Scientist: Let's go through the swaps on this nanobody, each tried on the best design so far, which I'll call the parent sequence. The target is a DUF4440 domain-containing protein from Spirosomataceae: MFSFNSKAQNADDLKQIIIKKYKRVRTTLKNGDPNYVLEMLANDAILFLPNGTEVVGKAALKPFYEKVALTGIDIESTPTAVELLSETTAFEVGIFTSTTKTSKKNSAKYINIWKKIDGDWKLYKAIDQAKL
Scientist: And the starting nanobody, our first parent sequence: QVQLVESGGGLVQPGGSLRLSCAASGITRSILYMGWYRQAPGKQRELVARSDVDGDTKYADSVKGRFTISRDNDKSTVYLQMNSLKPEDTAVYYCNIGYLSGGLGALVDSWGQGTQVTVSS

A model of the two together, with the target as the first chain:
């Protein structure tokens, strides 16, 4: 048996990696542990907030994920498409769903940029779709 | 952009009432909580009242029975009815919302610019 790689197969492989990462993020955050999501961020990651500001760097992002871990909210991100932009850079779109302890749900679309750093895919840039 | 617009502050005599409101706009995600904090000169900002997405409410002990928080989810608006006001309630009152942002659900707090409530003795 041998493996083969194409751009489409490599994008599908990355999508499965991201799905596994998101499953672990879901479990750890729901259980009050922010450490895996923080490990998954690039050191220079940027979150673009809907108020027009940017949160730059893992250290600045840390309190945001520590706070969500304290809530116990069930967070599930589901990639709908992944596109390799290069061997080390990828574009992802997906649907983010939050579920409260009383089963109230909310969903929104997101865009993520990933970078492969030292053999591991890290979340590099994240943006919400704002609806006007 | 996410914006919070506060109104309803002012000058009132002890025993009086005020109703604060805060309208949020530009939010594309679930709001987990909306609430009010206050800060008197020389003091730290403290929680006054918060209503979460599940309908649970929390009040500072000093305002229980006198203040009532309510939400209009359709308008993304939170209200604070303040009755039996005391000089100790004098502070800048800040609207706060907590919502999830990013593809991994970072919890973001946004704040209004504040509205002054003054209870003159």
């Amino acid at each position: 048996m041998f493996s083969f790689n194409s751009k489409a197969q490599n994008a599908d492989d990355l999508k499965q990696i991201i799905i596994k990462k998101y499953k672990r993020v879901r479990t750890t955050l729901k259980n009050g542990d922010p450490n895996y999501v923080l490990e998954m961020l690039a050191n220079d990651a940027i979150l673009f907030l809907p108020n027009g500001t940017e949160v730059v760097g893992k250290a600045a992002l840390k309190p945001f994920y520590e706070k969500v871990a304290l809530t116990g909210i069930d967070i599930e991100s589901t990639p709908t498409a992944v596109e390799l932009l290069s061997e080390t850079t990828a574009f992802e779109v997906g649907i983010f769903t939050s579920t409260t302890k009383t089963s109230k749900k909310n969903s929104a679309k997101y865009i993520n940029i990933w970078k492969k750093i030292d053999g591991d895919w890290k979340l590099y840039k994240a943006i919400d779709q704002a609806k006007l | 952009q996410v914006q919070l617009v506060e109104s309803g502050g002012g000058l009132v005599q002890p025993g009086g009432s005020l109703r604060l409101s805060c309208a949020a706009s530009g939010i594309t995600r679930s709001i987990l909580y909306m609430g009010w904090y206050r800060q008197a000169p020389g003091k730290q900002r403290e929680l006054v009242a918060r209503s979460d997405v599940d309908g649970d409410t929390k009040y500072a002990d000093s305002v229980k029975g006198r203040f009532t928080i309510s939400r209009d989810n359709d308008k993304s608006t939170v209200y604070l009815q303040m009755n039996s006001l005391k000089p100790e309630d004098t502070a800048v009152y800040y609207c706060n919302i907590g919502y999830l942002s990013g593809g991994l659900g970072a919890l973001v707090d946004s704040w209004g610019q504040g509205t002054q409530v003054t209870v003159s003795s």

Scientist: Where does it sit?

Colleague: On a face built from helices and strands. The target offers an oily pocket around Tyr22, Val37, Met40, Tyr65 and Leu123, a loop at Pro50 and Asn51, and a polar strand edge from Ser98 to Asn106, with Lys67 and Asp128 supplying charge. The nanobody's third loop, CDR3, covers the pocket; CDR1 and CDR2 lie along the polar edge. Residues are numbered straight along each chain, not by an antibody scheme. Structures and outcomes alike are computed estimates of interface quality, with no experiment behind them.

Scientist: First trial: D56Q, in CDR2. The nanobody's Asp56 forms a salt bridge with target Lys101. Is any binding benefit predicted?

Colleague: No benefit, no harm. Gln56 makes no steady contact with the target. Glutamine has no charge to offer Lys101, so that salt bridge probably contributes little. The parent sequence stays as it is.

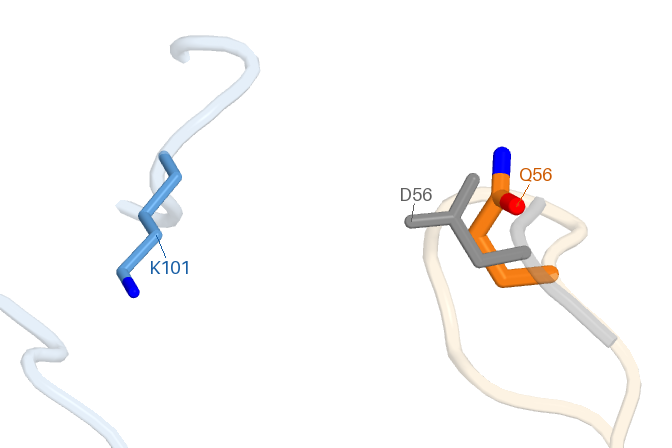
Close-up of D56Q near target Lys101, with the old side chain gray, the new one orange and the target blue. Here and below, any dashes link polar atoms that lie close in one sampled model; a bond that most other predictions lack is treated as absent in the text.

Scientist: Next trial, R29L/D54N. Arg29, in CDR1, lies against target Phe96 and Ala108 and forms a salt bridge with Asp128. Asp54, in CDR2, hydrogen-bonds to Thr100 and Thr102. What happens to predicted binding?

Colleague: It gets much weaker, and the parent sequence is kept. The model finds no placement it trusts, so there are no new contacts to read. Both swaps remove a charge, but nothing here says which one does the damage.

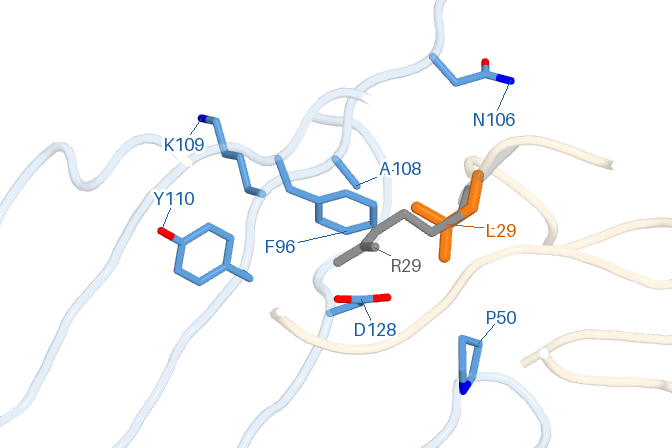
Close-up of R29L near target Phe96, Ala108 and Asp128.

Scientist: Then G98E, in CDR3. Gly98 has no steady contact. Is the target predicted to be bound less tightly?

Colleague: No, about equally tightly, so it isn't adopted. Glu98 does gain a salt bridge with target Lys67, while the nanobody's Leu100 loses its contact with Ile75. Lys67 already pairs with the nanobody's Asp109, so a second acid may add little.

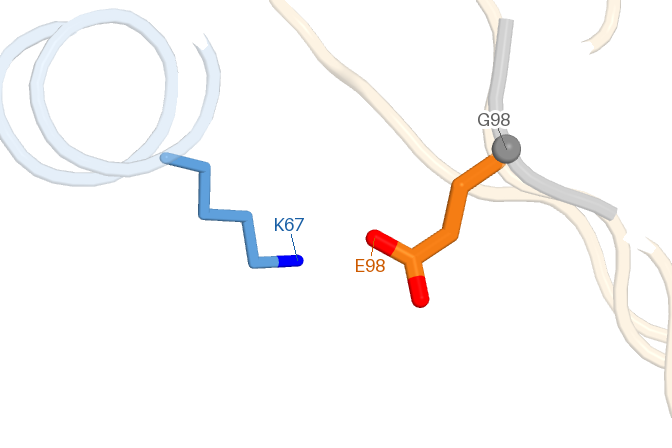
Close-up of G98E near target Lys67.

Scientist: L100F/G103Q is another CDR3 pair. Leu100 sits among target Val68, Ile75 and Phe96, and Gly103 gives a backbone hydrogen bond to Ser77. Any predicted benefit?

Colleague: None. It's a predicted liability, and it is dropped. Phe100 trades Ile75 for Ile73. Gln103 finds plenty of new partners, touching Leu47, Ala126 and Ile127 and hydrogen-bonding to the backbone of Phe48 and Ala126. Elsewhere, though, the nanobody's Ser101 loses its hydrogen bond to Asp128. The larger side chains may disturb neighboring contacts, but the pair can't be separated.

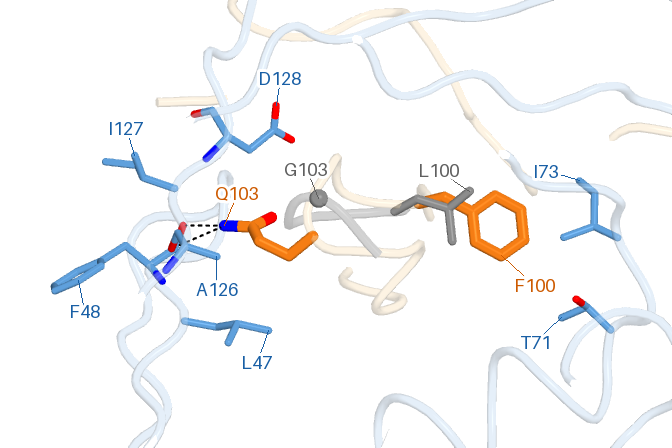
Close-up of L100F/G103Q near target Leu47, Phe48, Ile73 and Ala126.

Scientist: Back in CDR1, T28I/R29M. Thr28 touches target Lys131, and Arg29 has the contacts we covered. What happens to predicted binding with this one?

Colleague: It becomes far weaker, again with no placement the model trusts. The parent sequence is unchanged. Two more oily side chains near Asp128 and Lys131 may suit that charged patch poorly, though neither swap can be blamed alone.

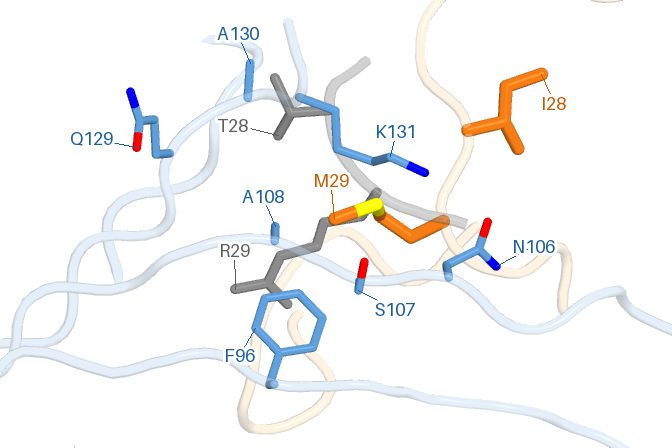
Close-up of T28I/R29M near target Phe96, Ala108 and Lys131.

Scientist: And R29K by itself, which keeps the positive charge? Does the prediction have the target bound less tightly?

Colleague: No, roughly as tightly, so Arg29 stays. Lys29 turns up against target Lys131 and loses the salt bridge with Asp128. Other contacts go too, including the one between Asp56 and Lys101. The steady outcome suggests that none of these is decisive.

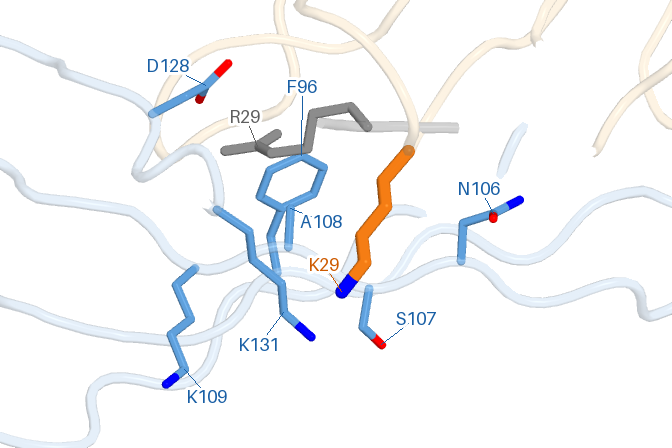
Close-up of R29K near target Phe96, Asp128 and Lys131.

Scientist: L104I goes into the pocket. Leu104, in CDR3, touches target Tyr22, Val37, Met40, Tyr65 and Leu123. Is there a binding benefit in the predictions?

Colleague: Neither benefit nor harm, and leucine is retained. Ile104 touches the same five residues. The two side chains are equally oily and equal in size, which probably explains the tie.

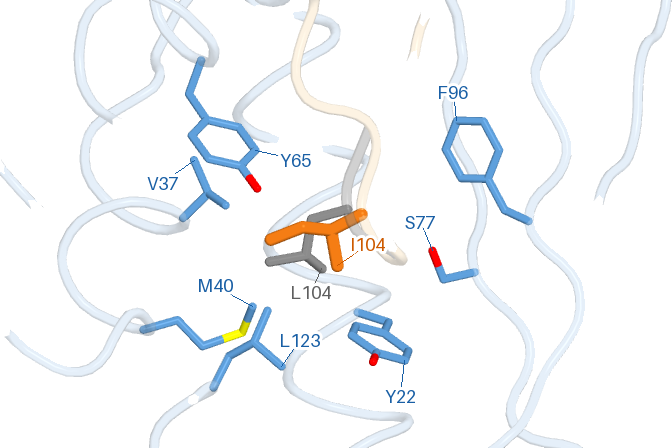
Close-up of L104I near target Tyr22, Val37, Met40, Tyr65 and Leu123.

Scientist: Now G105L/L107E, also in CDR3. Gly105 only grazes target Tyr65, Val68, Ile75 and Phe96. Leu107 pairs backbone to backbone with Phe64 and covers Lys67 and Val68. Where does predicted binding go?

Colleague: Sharply down, with no trustworthy placement. The parent sequence remains. Leucine adds bulk where glycine sits close to the target, and glutamate puts a charge beside Val68. Either could hurt, and the trial doesn't tell them apart.

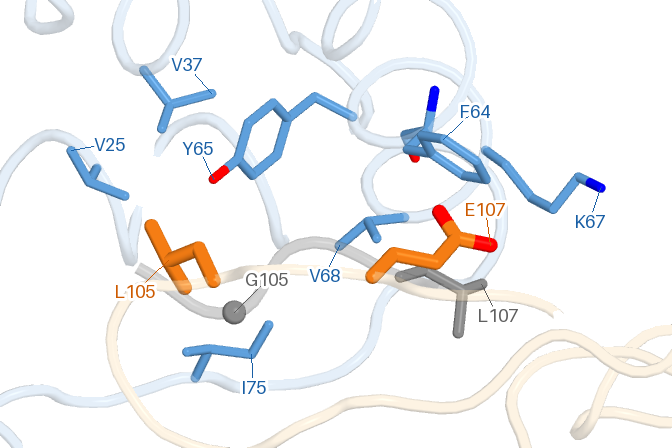
Close-up of G105L/L107E near target Phe64, Tyr65, Lys67 and Val68.

Scientist: R29F/K58N pairs CDR1 with CDR2. Arg29 is as before, and Lys58 has no steady contact. Less tight binding, by the predictions?

Colleague: Yes, less tight, so neither swap is kept. Phe29 still touches Phe96, Ala108 and Asp128 but can't form the salt bridge, and Asn58 contacts nothing. A bulky oily group beside Asp128 may be a poor match, though K58N can't be ruled out as a contributor.

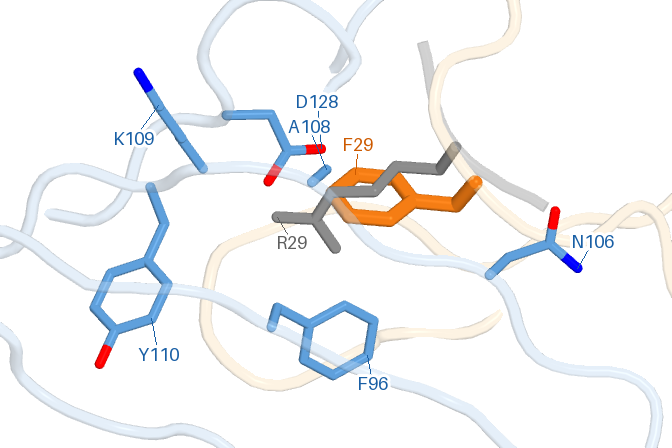
Close-up of R29F near target Phe96, Ala108 and Asp128.

Scientist: G103Y, then. Gly103 has only that backbone hydrogen bond to target Ser77. Any benefit expected?

Colleague: No benefit and no harm expected, so glycine stays. Tyr103 reaches Leu41, Leu47, Leu61, Leu123 and Ala126, but the bond to Ser77 is gone, as are contacts made by Arg29, Ser30 and Tyr99. Gains and losses seem to cancel.

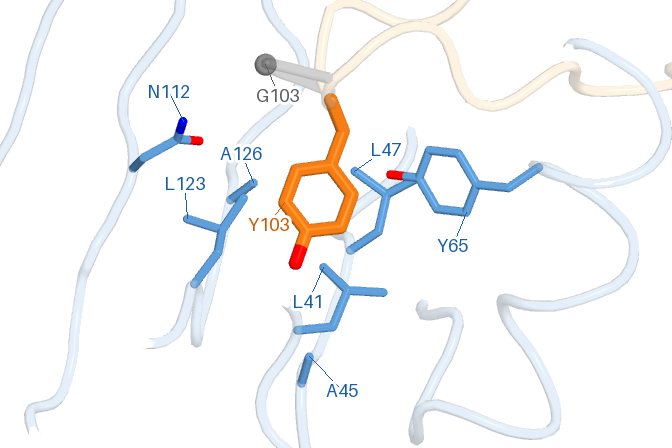
Close-up of G103Y near target Leu41, Leu47, Leu123 and Ala126.

Scientist: In CDR2, V53S. Val53 rests on target Thr100, and its backbone hydrogen-bonds to Lys104. What is predicted for binding?

Colleague: Nothing much; it's roughly unchanged, and valine stays. Ser53 is smaller and only grazes Thr100 and Lys104. This edge contact probably carries little weight.

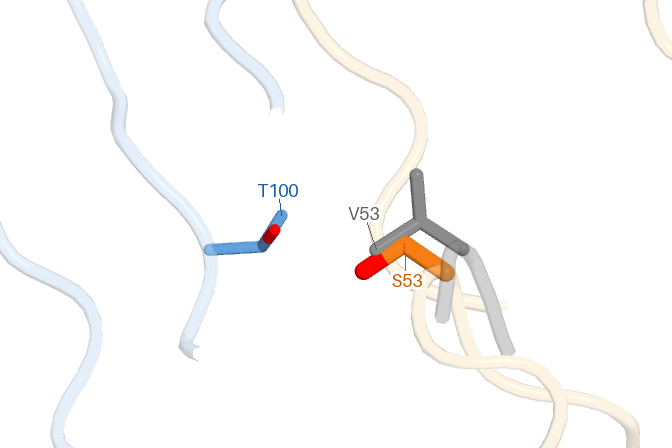
Close-up of V53S near target Thr100.

Scientist: R29G/G103S joins two positions we've met: Arg29 with its salt bridge to target Asp128, and Gly103 with its backbone bond to Ser77. Is the target predicted to be held less tightly?

Colleague: No, more tightly. Both swaps enter the parent sequence. Ser103 keeps the backbone bond to Ser77 and adds hydrogen bonds to Tyr22 and Asn112, while Gly29 barely meets Asn106. A small polar side chain among polar partners is a likely source of the gain, but the two swaps came together. At least the Arg29 salt bridge looks dispensable here.

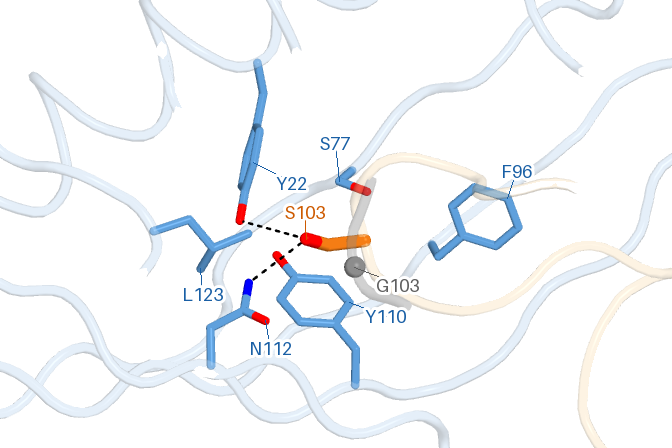
Close-up of G103S near target Tyr22, Ser77, Tyr110 and Asn112.

Scientist: L104I again, on this new parent sequence. Leu104 now touches target Val25 as well as the earlier five. Any predicted benefit this time?

Colleague: None. It's a severe predicted liability, and Leu104 stays. Ile104 misses Val25, and Ser103 loses its contacts with Tyr22. Isoleucine's different shape may no longer fit beside Ser103, so the same swap can depend on its surroundings.

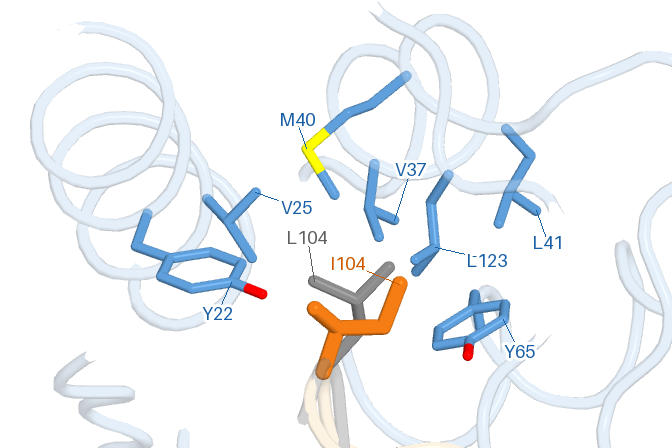
Close-up of L104I near target Tyr22, Val25, Val37, Met40 and Leu123.

Scientist: S30M, in CDR1. Ser30 hydrogen-bonds to target Ser98 and touches Asn106. What happens to predicted binding?

Colleague: It improves, and Met30 joins the parent sequence. Met30 lies across Ser98, Thr100, Lys105 and Asn106, and the nanobody's Thr28 gains a hydrogen bond to Asp128. The longer side chain probably covers more surface than the lost hydrogen bond was worth.

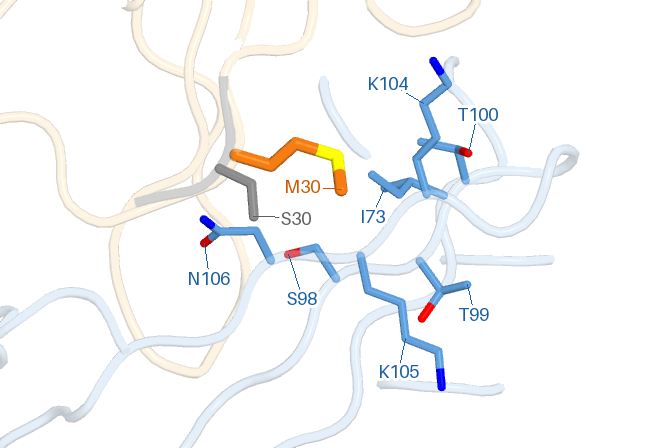
Close-up of S30M near target Ser98, Thr100, Lys105 and Asn106.

Scientist: S110D, at the end of CDR3. Ser110 only grazes target Asn51. Less tight, according to the predictions?

Colleague: No, tighter, so Asp110 is carried forward. It hydrogen-bonds to Asn51, and the nanobody's Ser101 now touches Pro50. Aspartate is longer than serine, which likely helps it reach.

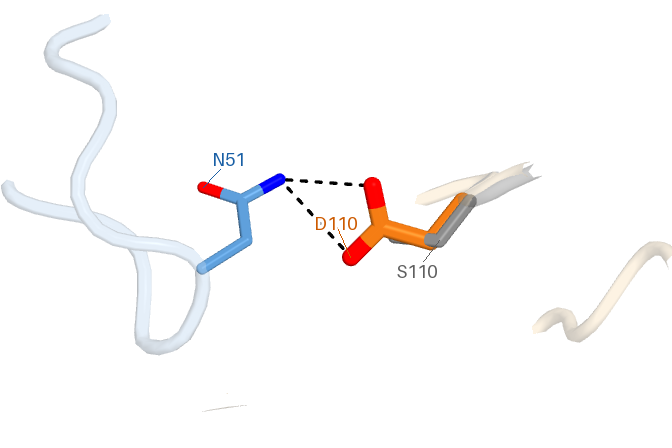
Close-up of S110D near target Asn51.

Scientist: T28I, alone this time. Thr28 now hydrogen-bonds to target Asp128 and also touches Ala130. Does it offer a predicted gain?

Colleague: Neither gain nor loss, so threonine stays. Ile28 gives up the hydrogen bond but touches Asp128, Ala130 and Lys131. Extra oily contact may offset the lost polar one.

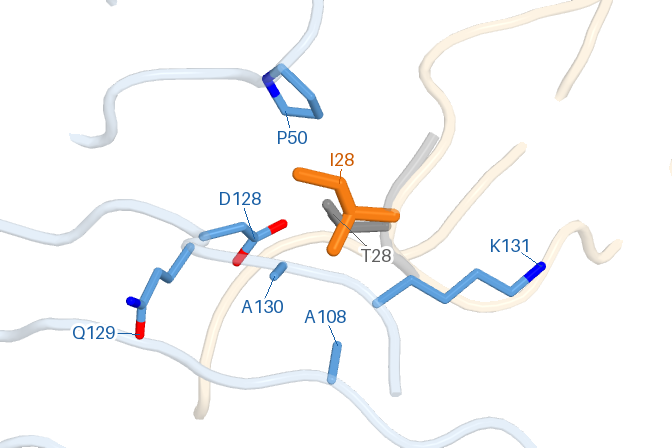
Close-up of T28I near target Asp128, Ala130 and Lys131.

Scientist: And Y99D, in CDR3? Tyr99 rests on target Pro50. Where would that take predicted binding?

Colleague: Much lower, so Tyr99 stays. Asp99 barely meets Asn51, and the nanobody's Val2 loses its contacts with Pro50 and Asn51. A small charged group is likely a poor replacement for an aromatic ring against proline.

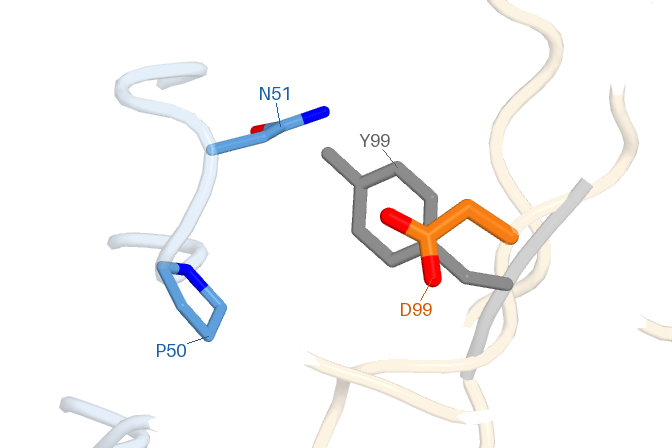
Close-up of Y99D near target Pro50 and Asn51.

Scientist: So which design stands best overall?

Colleague: The parent sequence with R29G, G103S, S30M and S110D, predicted to be far better than the start: QVQLVESGGGLVQPGGSLRLSCAASGITGMILYMGWYRQAPGKQRELVARSDVDGDTKYADSVKGRFTISRDNDKSTVYLQMNSLKPEDTAVYYCNIGYLSGSLGALVDDWGQGTQVTVSS

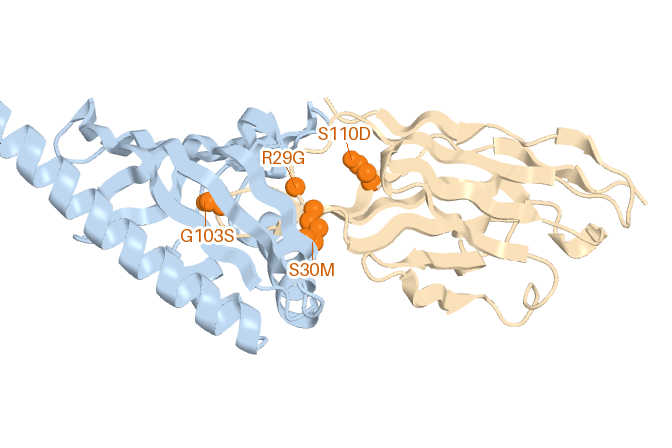
The whole final complex, target pale blue and nanobody pale orange, with the side chains that differ from the start as orange spheres.

Scientist: What does this target want from a binder?

Colleague: The predictions favor a snug, oily CDR3 centered on Leu104 in the Tyr22 and Met40 pocket. Isoleucine is tolerated there in one setting and costly in another. They favor an aromatic residue at 99 against Pro50, and a small polar one at 103, near Tyr22 and Asn112, though serine's gain arrived alongside R29G. At the rim, they favor a long, flexible, oily side chain at 30 and an acid at 110 to meet Asn51.

Scientist: And what should be avoided?

Colleague: Large oily side chains at 29: all three fared badly, though always with a partner swap. Glycine and lysine are tolerated there, so the arginine isn't essential. Be wary of changing 105 and 107 together, and of losing the tyrosine at 99. Positions 53, 56 and 98 look forgiving for the single swaps seen here, as does 28 in the later design. And a new contact alone doesn't promise a gain: Glu98 and Tyr103 both made some, without any predicted improvement.